# Side-chain changes in a minibinder against Rnk

The binder covered a mostly helical patch of Rnk, a transcription elongation factor from Sphaerotilaceae. Exposed aromatic and aliphatic side chains lay there among polar and charged ones, with a strand and loops alongside. The 73-residue minibinder rested two helices against this surface.

Target sequence: MNTLVHERQLGWLDHVRLFNLVSVPRPGTRMSEALAGHARDMLDLAEVVDPKTLPADVVTMRSRVVLSRGGERLELTLCYPDDLTDGVGRISVFSPLGMALLGARVGDSIGWRGPAGEEHTARIEALPYQPEAAGDFSR

Starting binder sequence: SEDDRVLRKVEFAFAAFKEMVRLGEGREGTDSFVPLVGHLAPKVSRPRLEALLDEKGAESPEAQAAVERYRRQ

Here is the predicted structure of the unmutated complex.
Amino acid sequence: MNTLVHERQLGWLDHVRLFNLVSVPRPGTRMSEALAGHARDMLDLAEVVDPKTLPADVVTMRSRVVLSRGGERLELTLCYPDDLTDGVGRISVFSPLGMALLGARVGDSIGWRGPAGEEHTARIEALPYQPEAAGDFSR
Amino acid sequence: SEDDRVLRKVEFAFAAFKEMVRLGEGREGTDSFVPLVGHLAPKVSRPRLEALLDEKGAESPEAQAAVERYRRQ
């Protein structure tokens, strides 16, 4: 069976922004129809909530996330496409890994497919920064 | 009910819109609001949606303009 992404929580601001990005064509955005369709389905199934009520261990937009895979740790920031200008340690939400991360919780194992169709898994070990838990509602 | 669930998502669309206006992103807020409400509209009874749009649209000139733009499409 596939992962249990049907019960993801998203704050209402992240939800509306993401829905707009998958629904409105934008110059310089490269998103396949399959990826856009998958993102729309995820957004339709998501539980939309007041961001102030999100548990502190839920991955949200702009969260910094620590993953473990095969004994190695990796630290990433989950970003909107326009936030990738510096590129270091940032991953687009509209990537297989990014969509697997959004709405997942610390302790979850997540899976995604690489470019050649290879399967990857990782465990979410920590969420050192979540904007909502830090009170960062200005972004 | 399913109507209640969808109407709650429309209420959250207004909440997100209001937040975007407070952040100085009113145009982006309208651009985001209209497609989302259009996506949700077929999933809820029309009289209930129209009542909510009237109620929330009346809360500010920006909300009224966003509702009017939704209705023109």

All structures and effects on binding described here were predicted by computer, and none was measured at the bench. Each design was compared with its parent, the best design up to that point, and its changes were carried forward only if it ranked better.

## Design 1: S32A

Binder S32, in helix 2, lay against target N20. Replacing it with alanine left predicted affinity about the same. Alanine kept the contact, which suggested that the serine hydroxyl contributed little in this setting.

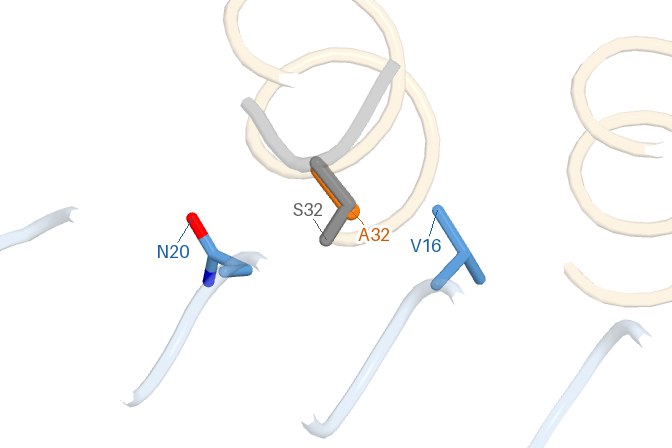
S32A beside target V16 and N20, with the old side chain in gray, the new one in orange and target residues in blue. Dashes in these pictures mark polar contacts in a single prediction; the discussion ignores those that don't recur across predictions.

## Design 2: F12Y

In helix 1, binder F12 rested on target W12 and V48. With tyrosine here, the design ranked level with the parent. The new ring met the same nonpolar partners, and its hydroxyl apparently neither helped nor interfered.

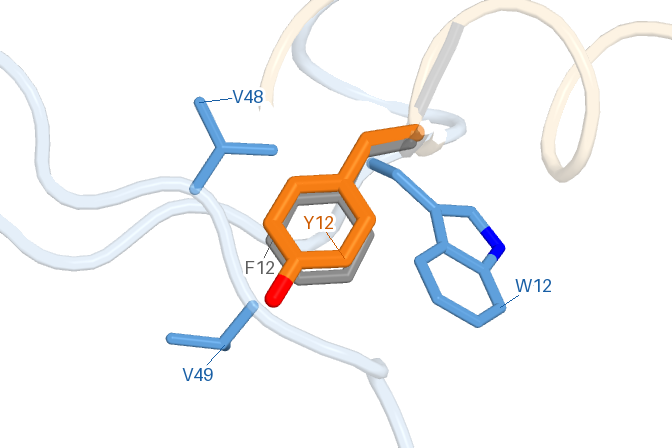
F12Y with target W12, V48 and V49.

## Design 3: H39R

Binder H39, in helix 2, touched target F19 and D44 and formed a hydrogen bond to the latter. The change to arginine was computed to be strongly unfavorable, and the binder could no longer be placed reliably. Although arginine can pair with aspartate, its flexible chain may have been a poor substitute for a ring beside target F19.

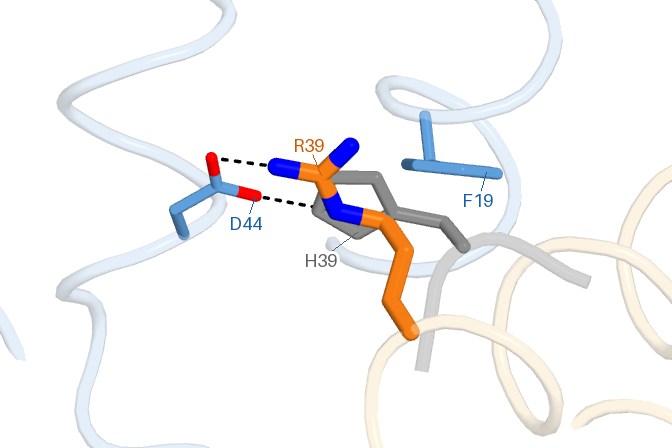
H39R with target F19 and D44.

## Design 4: E19L

Leucine replaced binder E19, a helix 1 residue that only grazed target L13 and F137. The design came out far behind in the prediction, with no dependable binding arrangement. The sparse contacts of the glutamate did not explain so large a loss.

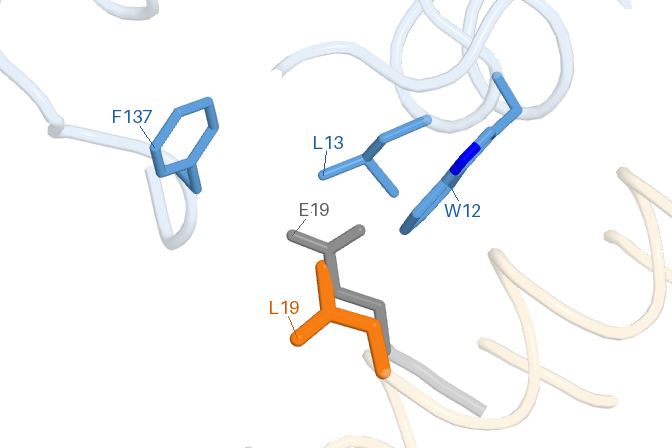
E19L near target W12, L13 and F137.

## Design 5: A15F and S32A

Binder A15, in helix 1 against target W12, became phenylalanine, while binder S32, against target N20, became alanine. Predicted affinity decreased. Both positions kept their partners. Since S32A alone had been neutral, the phenylalanine was the likelier cause, perhaps because a small side chain let the helix sit closer to the target's tryptophan.

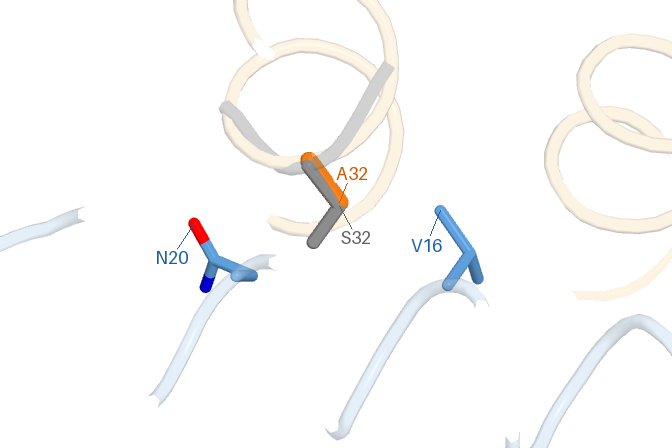
The S32A change of this pair, with target V16 and N20.

## Design 6: H39S

Serine took the place of binder H39, the ring that met target F19 and D44. This design ranked far worse than the parent, and its position on the target became uncertain. Serine can form hydrogen bonds, but it was probably too short to reach the aspartate or cover the phenylalanine.

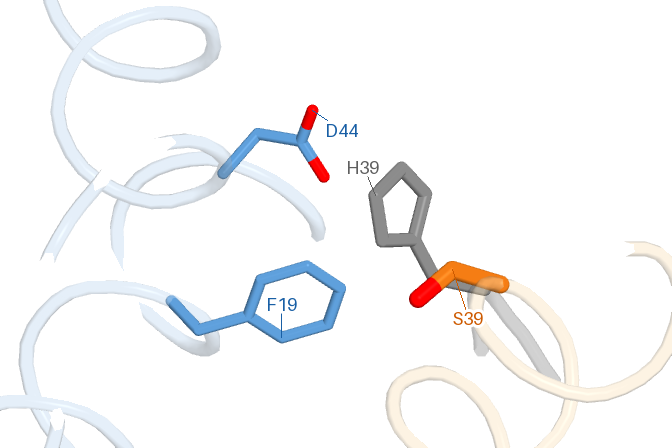
H39S with target F19 and D44.

## Design 7: E25I

Binder E25, in the loop between the two helices, formed a salt bridge with target R17. Changing it to isoleucine sharply decreased predicted affinity. Isoleucine hardly reached the arginine, which paired with binder E28 instead. That substitute bridge apparently could not make up for losing the glutamate at position 25.

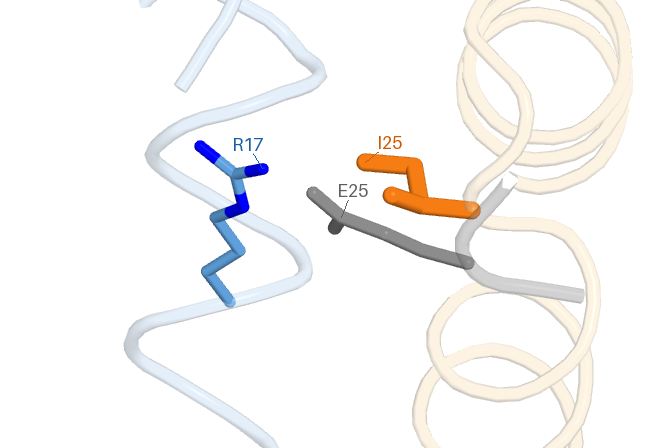
E25I beside target R17.

## Design 8: G24S and D31E

Binder G24, a loop residue without a consistent target contact, became serine. Binder D31 in helix 2, whose backbone was hydrogen-bonded to target N20, became glutamate. Together the changes were computed to be neutral. The serine found no partner, and the glutamate kept the backbone bond, an interaction that needs no particular side chain.

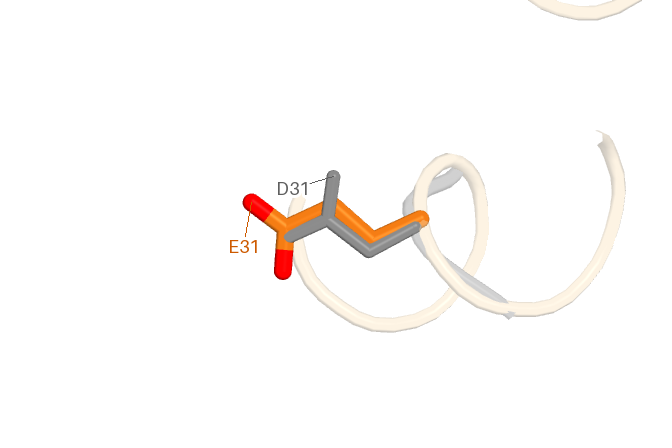
The D31E change of this pair, with no target residue near enough to be drawn.

## Design 9: H39Y

Binder H39, next to target F19 and D44, was changed to tyrosine. The design came out even with the parent in the prediction. Tyrosine touched both residues and preserved the hydrogen bond to the aspartate. Set beside arginine and serine, it suggested that this position needed an aromatic ring, possibly one bearing a polar group.

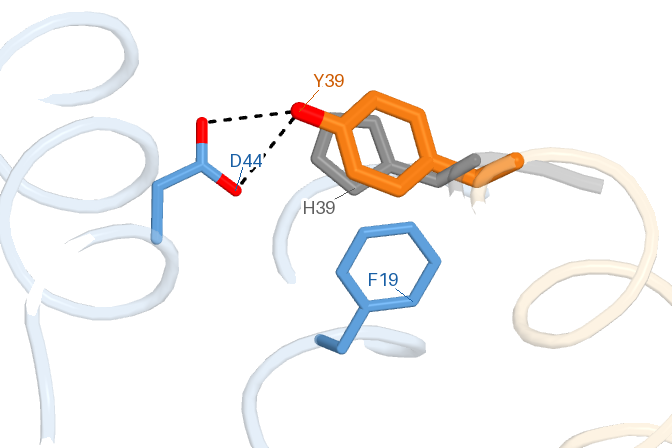
H39Y with target F19 and D44.

## Design 10: F12W

Tryptophan replaced binder F12, which lay on target W12 and V48. The design ranked worse. The larger ring kept those partners and reached target D50, while binder E19 gained contact with target W12. The added contacts did not account for the loss, though a bulky ring may have fitted awkwardly beside the charged aspartate.

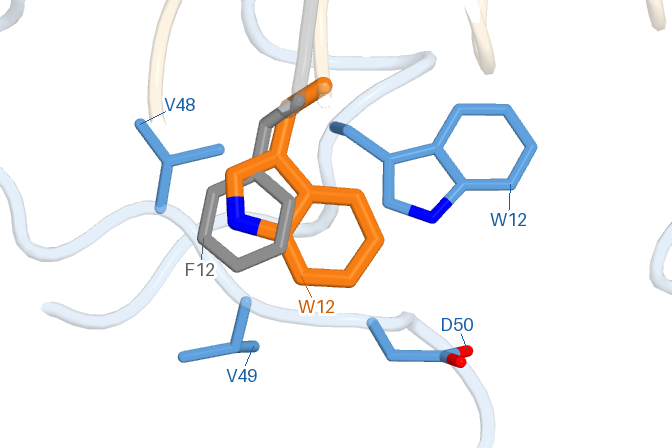
F12W on the binder, with target W12, V48, V49 and D50.

## Design 11: K43R

In helix 2, binder K43 made a salt bridge with target D44. Substituting arginine made no appreciable difference to predicted affinity. The bridge persisted, so either positive side chain seemed adequate.

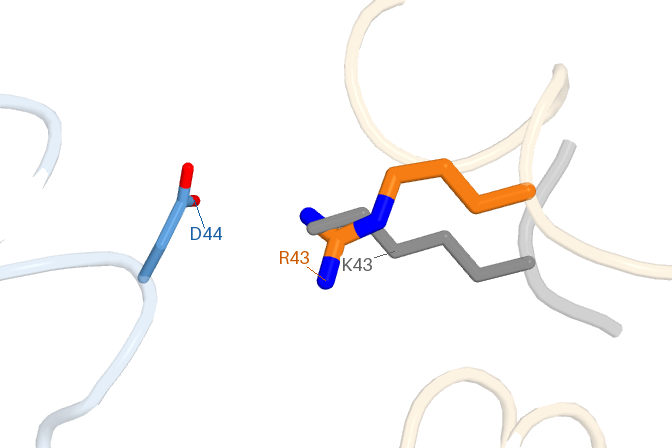
K43R beside target D44.

## Design 12: A16L and L36P

Binder A16 in helix 1, touching target W12 and V16, became leucine. Binder L36 in helix 2, touching target H15, V16 and F19, became proline. The pair was computed to be highly unfavorable, and no reliable complex emerged. Leucine could have crowded a tight space, and proline, which lacks a backbone NH, could have disrupted the helix. Their effects could not be separated.

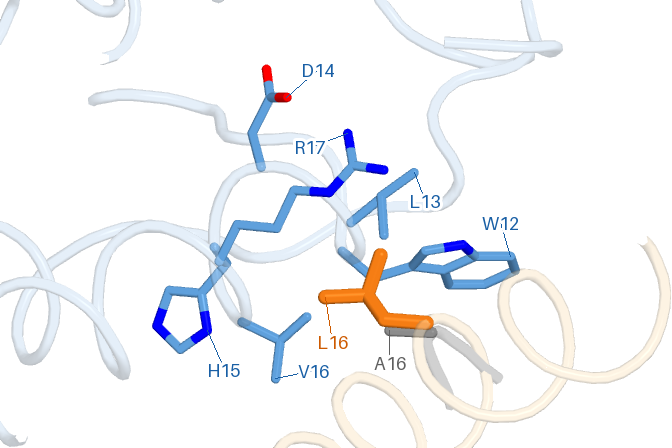
A16L, with the variant laid onto the parent's pose, among target W12, L13, D14, H15, V16 and R17.

## Design 13: L36W

Binder L36 was changed to tryptophan where it met target H15, V16 and F19. Predicted affinity decreased greatly, and the binder had no well-defined placement. The fused rings were probably too broad for the space among these residues.

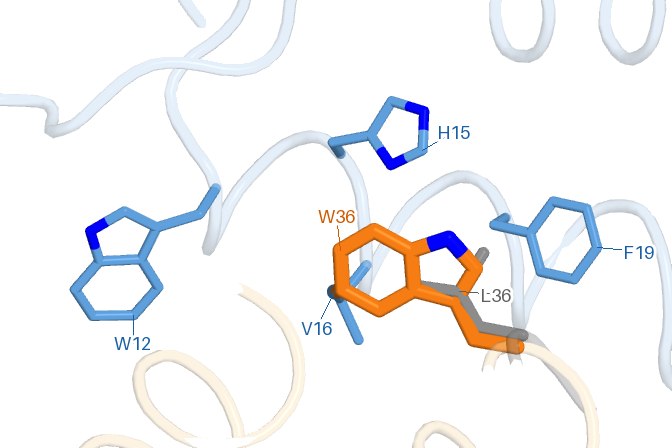
L36W with target W12, H15, V16 and F19.

## Design 14: K9H

Binder K9, in helix 1, donated a hydrogen bond to the backbone of target D44. With histidine there, the design came out behind in the prediction. Histidine lay against target H15 and V48 but lost the bond, which likely depended on the reach of lysine.

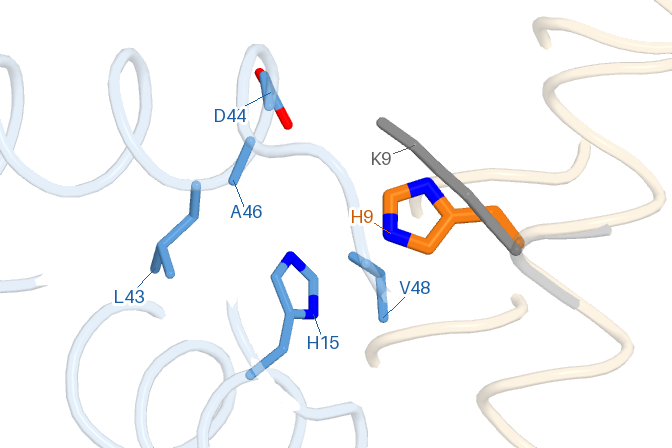
K9H with target H15, L43, D44, A46 and V48.

## Design 15: P35N

Asparagine replaced binder P35, a helix 2 residue in only glancing contact with target F19, N20 and V24. The design ranked better and became the new parent. The new amide formed a hydrogen bond to target N20. That bond probably helped, and removing a proline may also have steadied the helix.

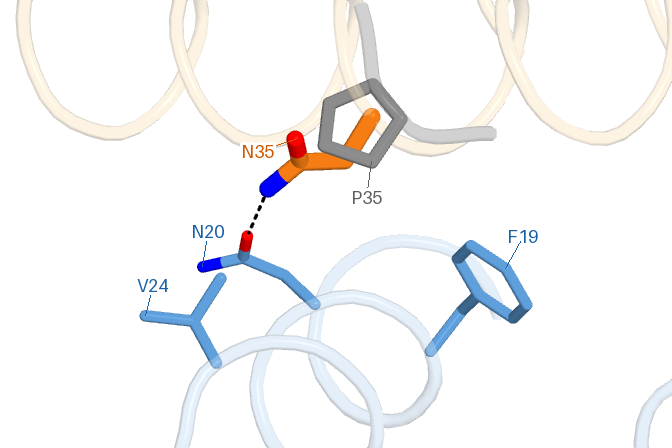
P35N with target F19, N20 and V24.

## Design 16: E25W

In the parent carrying P35N, tryptophan replaced binder E25, the salt-bridge partner of target R17. The change was computed to be unfavorable. The ring leaned on the arginine and binder E28 took over the bridge, while binder R22 lost its hydrogen bond to the backbone of target F137. As with isoleucine, a nonpolar side chain seemed unable to replace the negative charge.

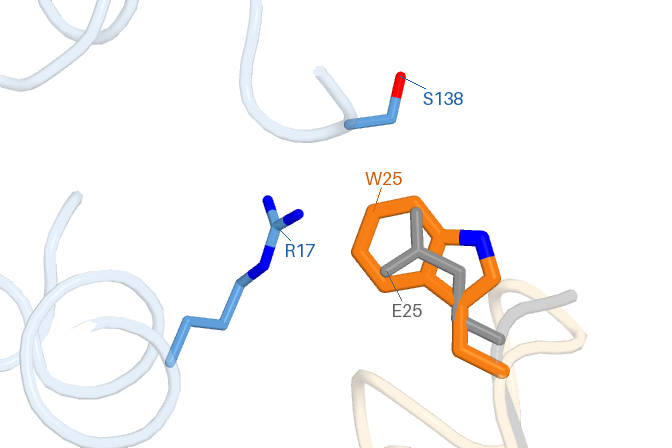
E25W with target R17 and S138.

## Design 17: D31E

Binder D31, which only brushed target N20 in this parent, was lengthened to glutamate. Predicted affinity increased, and D31E joined P35N in the parent. Glutamate lay against target N20, hydrogen-bonded to it and formed a salt bridge with target R26, presumably thanks to its extra methylene group.

The same change had brought no gain in design 8, where the binder still had P35 and also carried G24S. Replacing the proline may have positioned the glutamate better, although a masking effect of G24S could not be excluded.

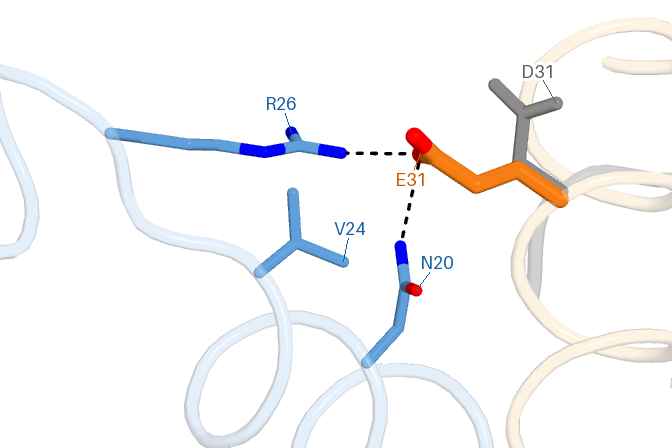
D31E with target N20, V24 and R26.

## Design 18: S32A and L36Y

Binder S32, which now both touched and hydrogen-bonded to target N20, became alanine. Binder L36, against target H15, V16 and F19, became tyrosine. This design came out ahead in the prediction, and both changes were kept.

Tyrosine retained the leucine's contacts and added a hydrogen bond to target H15. Alanine stayed against target N20 without the serine's bond, and binder K9 lost its bond to the backbone of target D44. Tyrosine, narrower than tryptophan and tipped with a hydroxyl, plausibly suited this space. However, S32A had been tested alone only in an earlier parent, so the gain belonged to the pair.

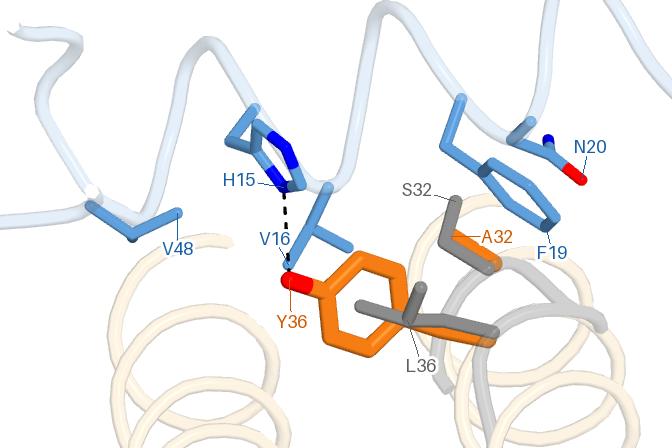
L36Y and S32A with target H15, V16, F19, N20 and V48.

## Design 19: F12Y

Binder F12, still resting on target W12 and V48, was changed to tyrosine in the updated parent. The two designs ranked about equally, so phenylalanine stayed. Tyrosine additionally reached target V49, but that contact seemed to add little.

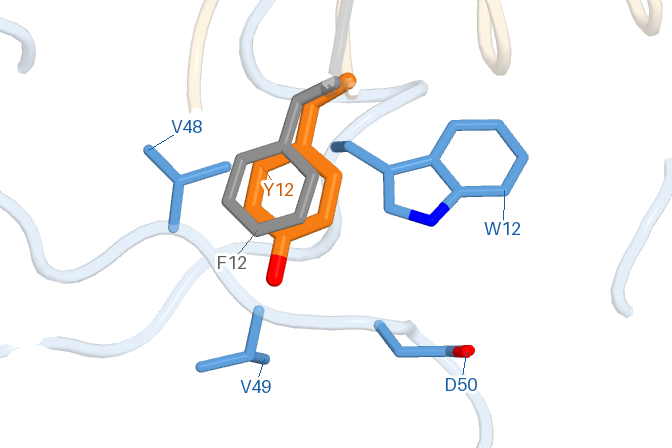
F12Y with target W12, V48, V49 and D50.

## The resulting binder: D31E, S32A, P35N and L36Y

Design 18 was the best overall. It ranked far better than the starting binder, and its interface was predicted with confidence. All four changes lay in helix 2.

Final binder sequence: SEDDRVLRKVEFAFAAFKEMVRLGEGREGTEAFVNYVGHLAPKVSRPRLEALLDEKGAESPEAQAAVERYRRQ

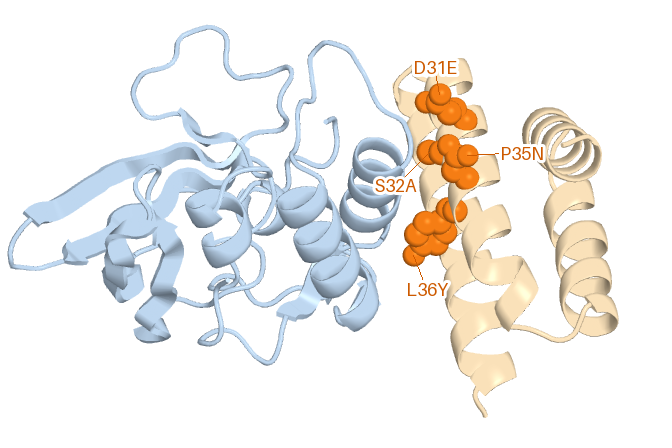
The whole final complex, with the target in pale blue, the binder in pale orange and the side chains that differ from the start as orange spheres.

## What this surface of Rnk wanted from a binder

Along binder helix 1, the predictions favored nonpolar side chains of suitable size around target W12: phenylalanine or tyrosine at position 12 and, apparently, a small residue at 15. Binder A16 and M20 extended this cover over target L13, V16 and R17, and binder L23 met target S138 and R139, though none was changed alone. Glutamate was preferred at binder position 19, and also at 25, opposite target R17.

Along helix 2, they favored polar partners for target N20, namely asparagine at binder position 35 and, with it, a glutamate at 31 that also reached target R26. Tyrosine at binder position 36, together with alanine at 32, suited the patch around target H15, V16 and F19. Binder position 39 called for a ring, histidine or tyrosine, against target F19, whereas lysine and arginine served equally at 43.

The predictions argued against tryptophan at binder positions 12 and 36, added bulk at 15, nonpolar replacements at 19 and 25, histidine at 9, proline at 35, loss of the ring at 39, and A16L combined with L36P. Overall, they favored keeping the close nonpolar fit while adding hydrogen bonds and a salt bridge around it.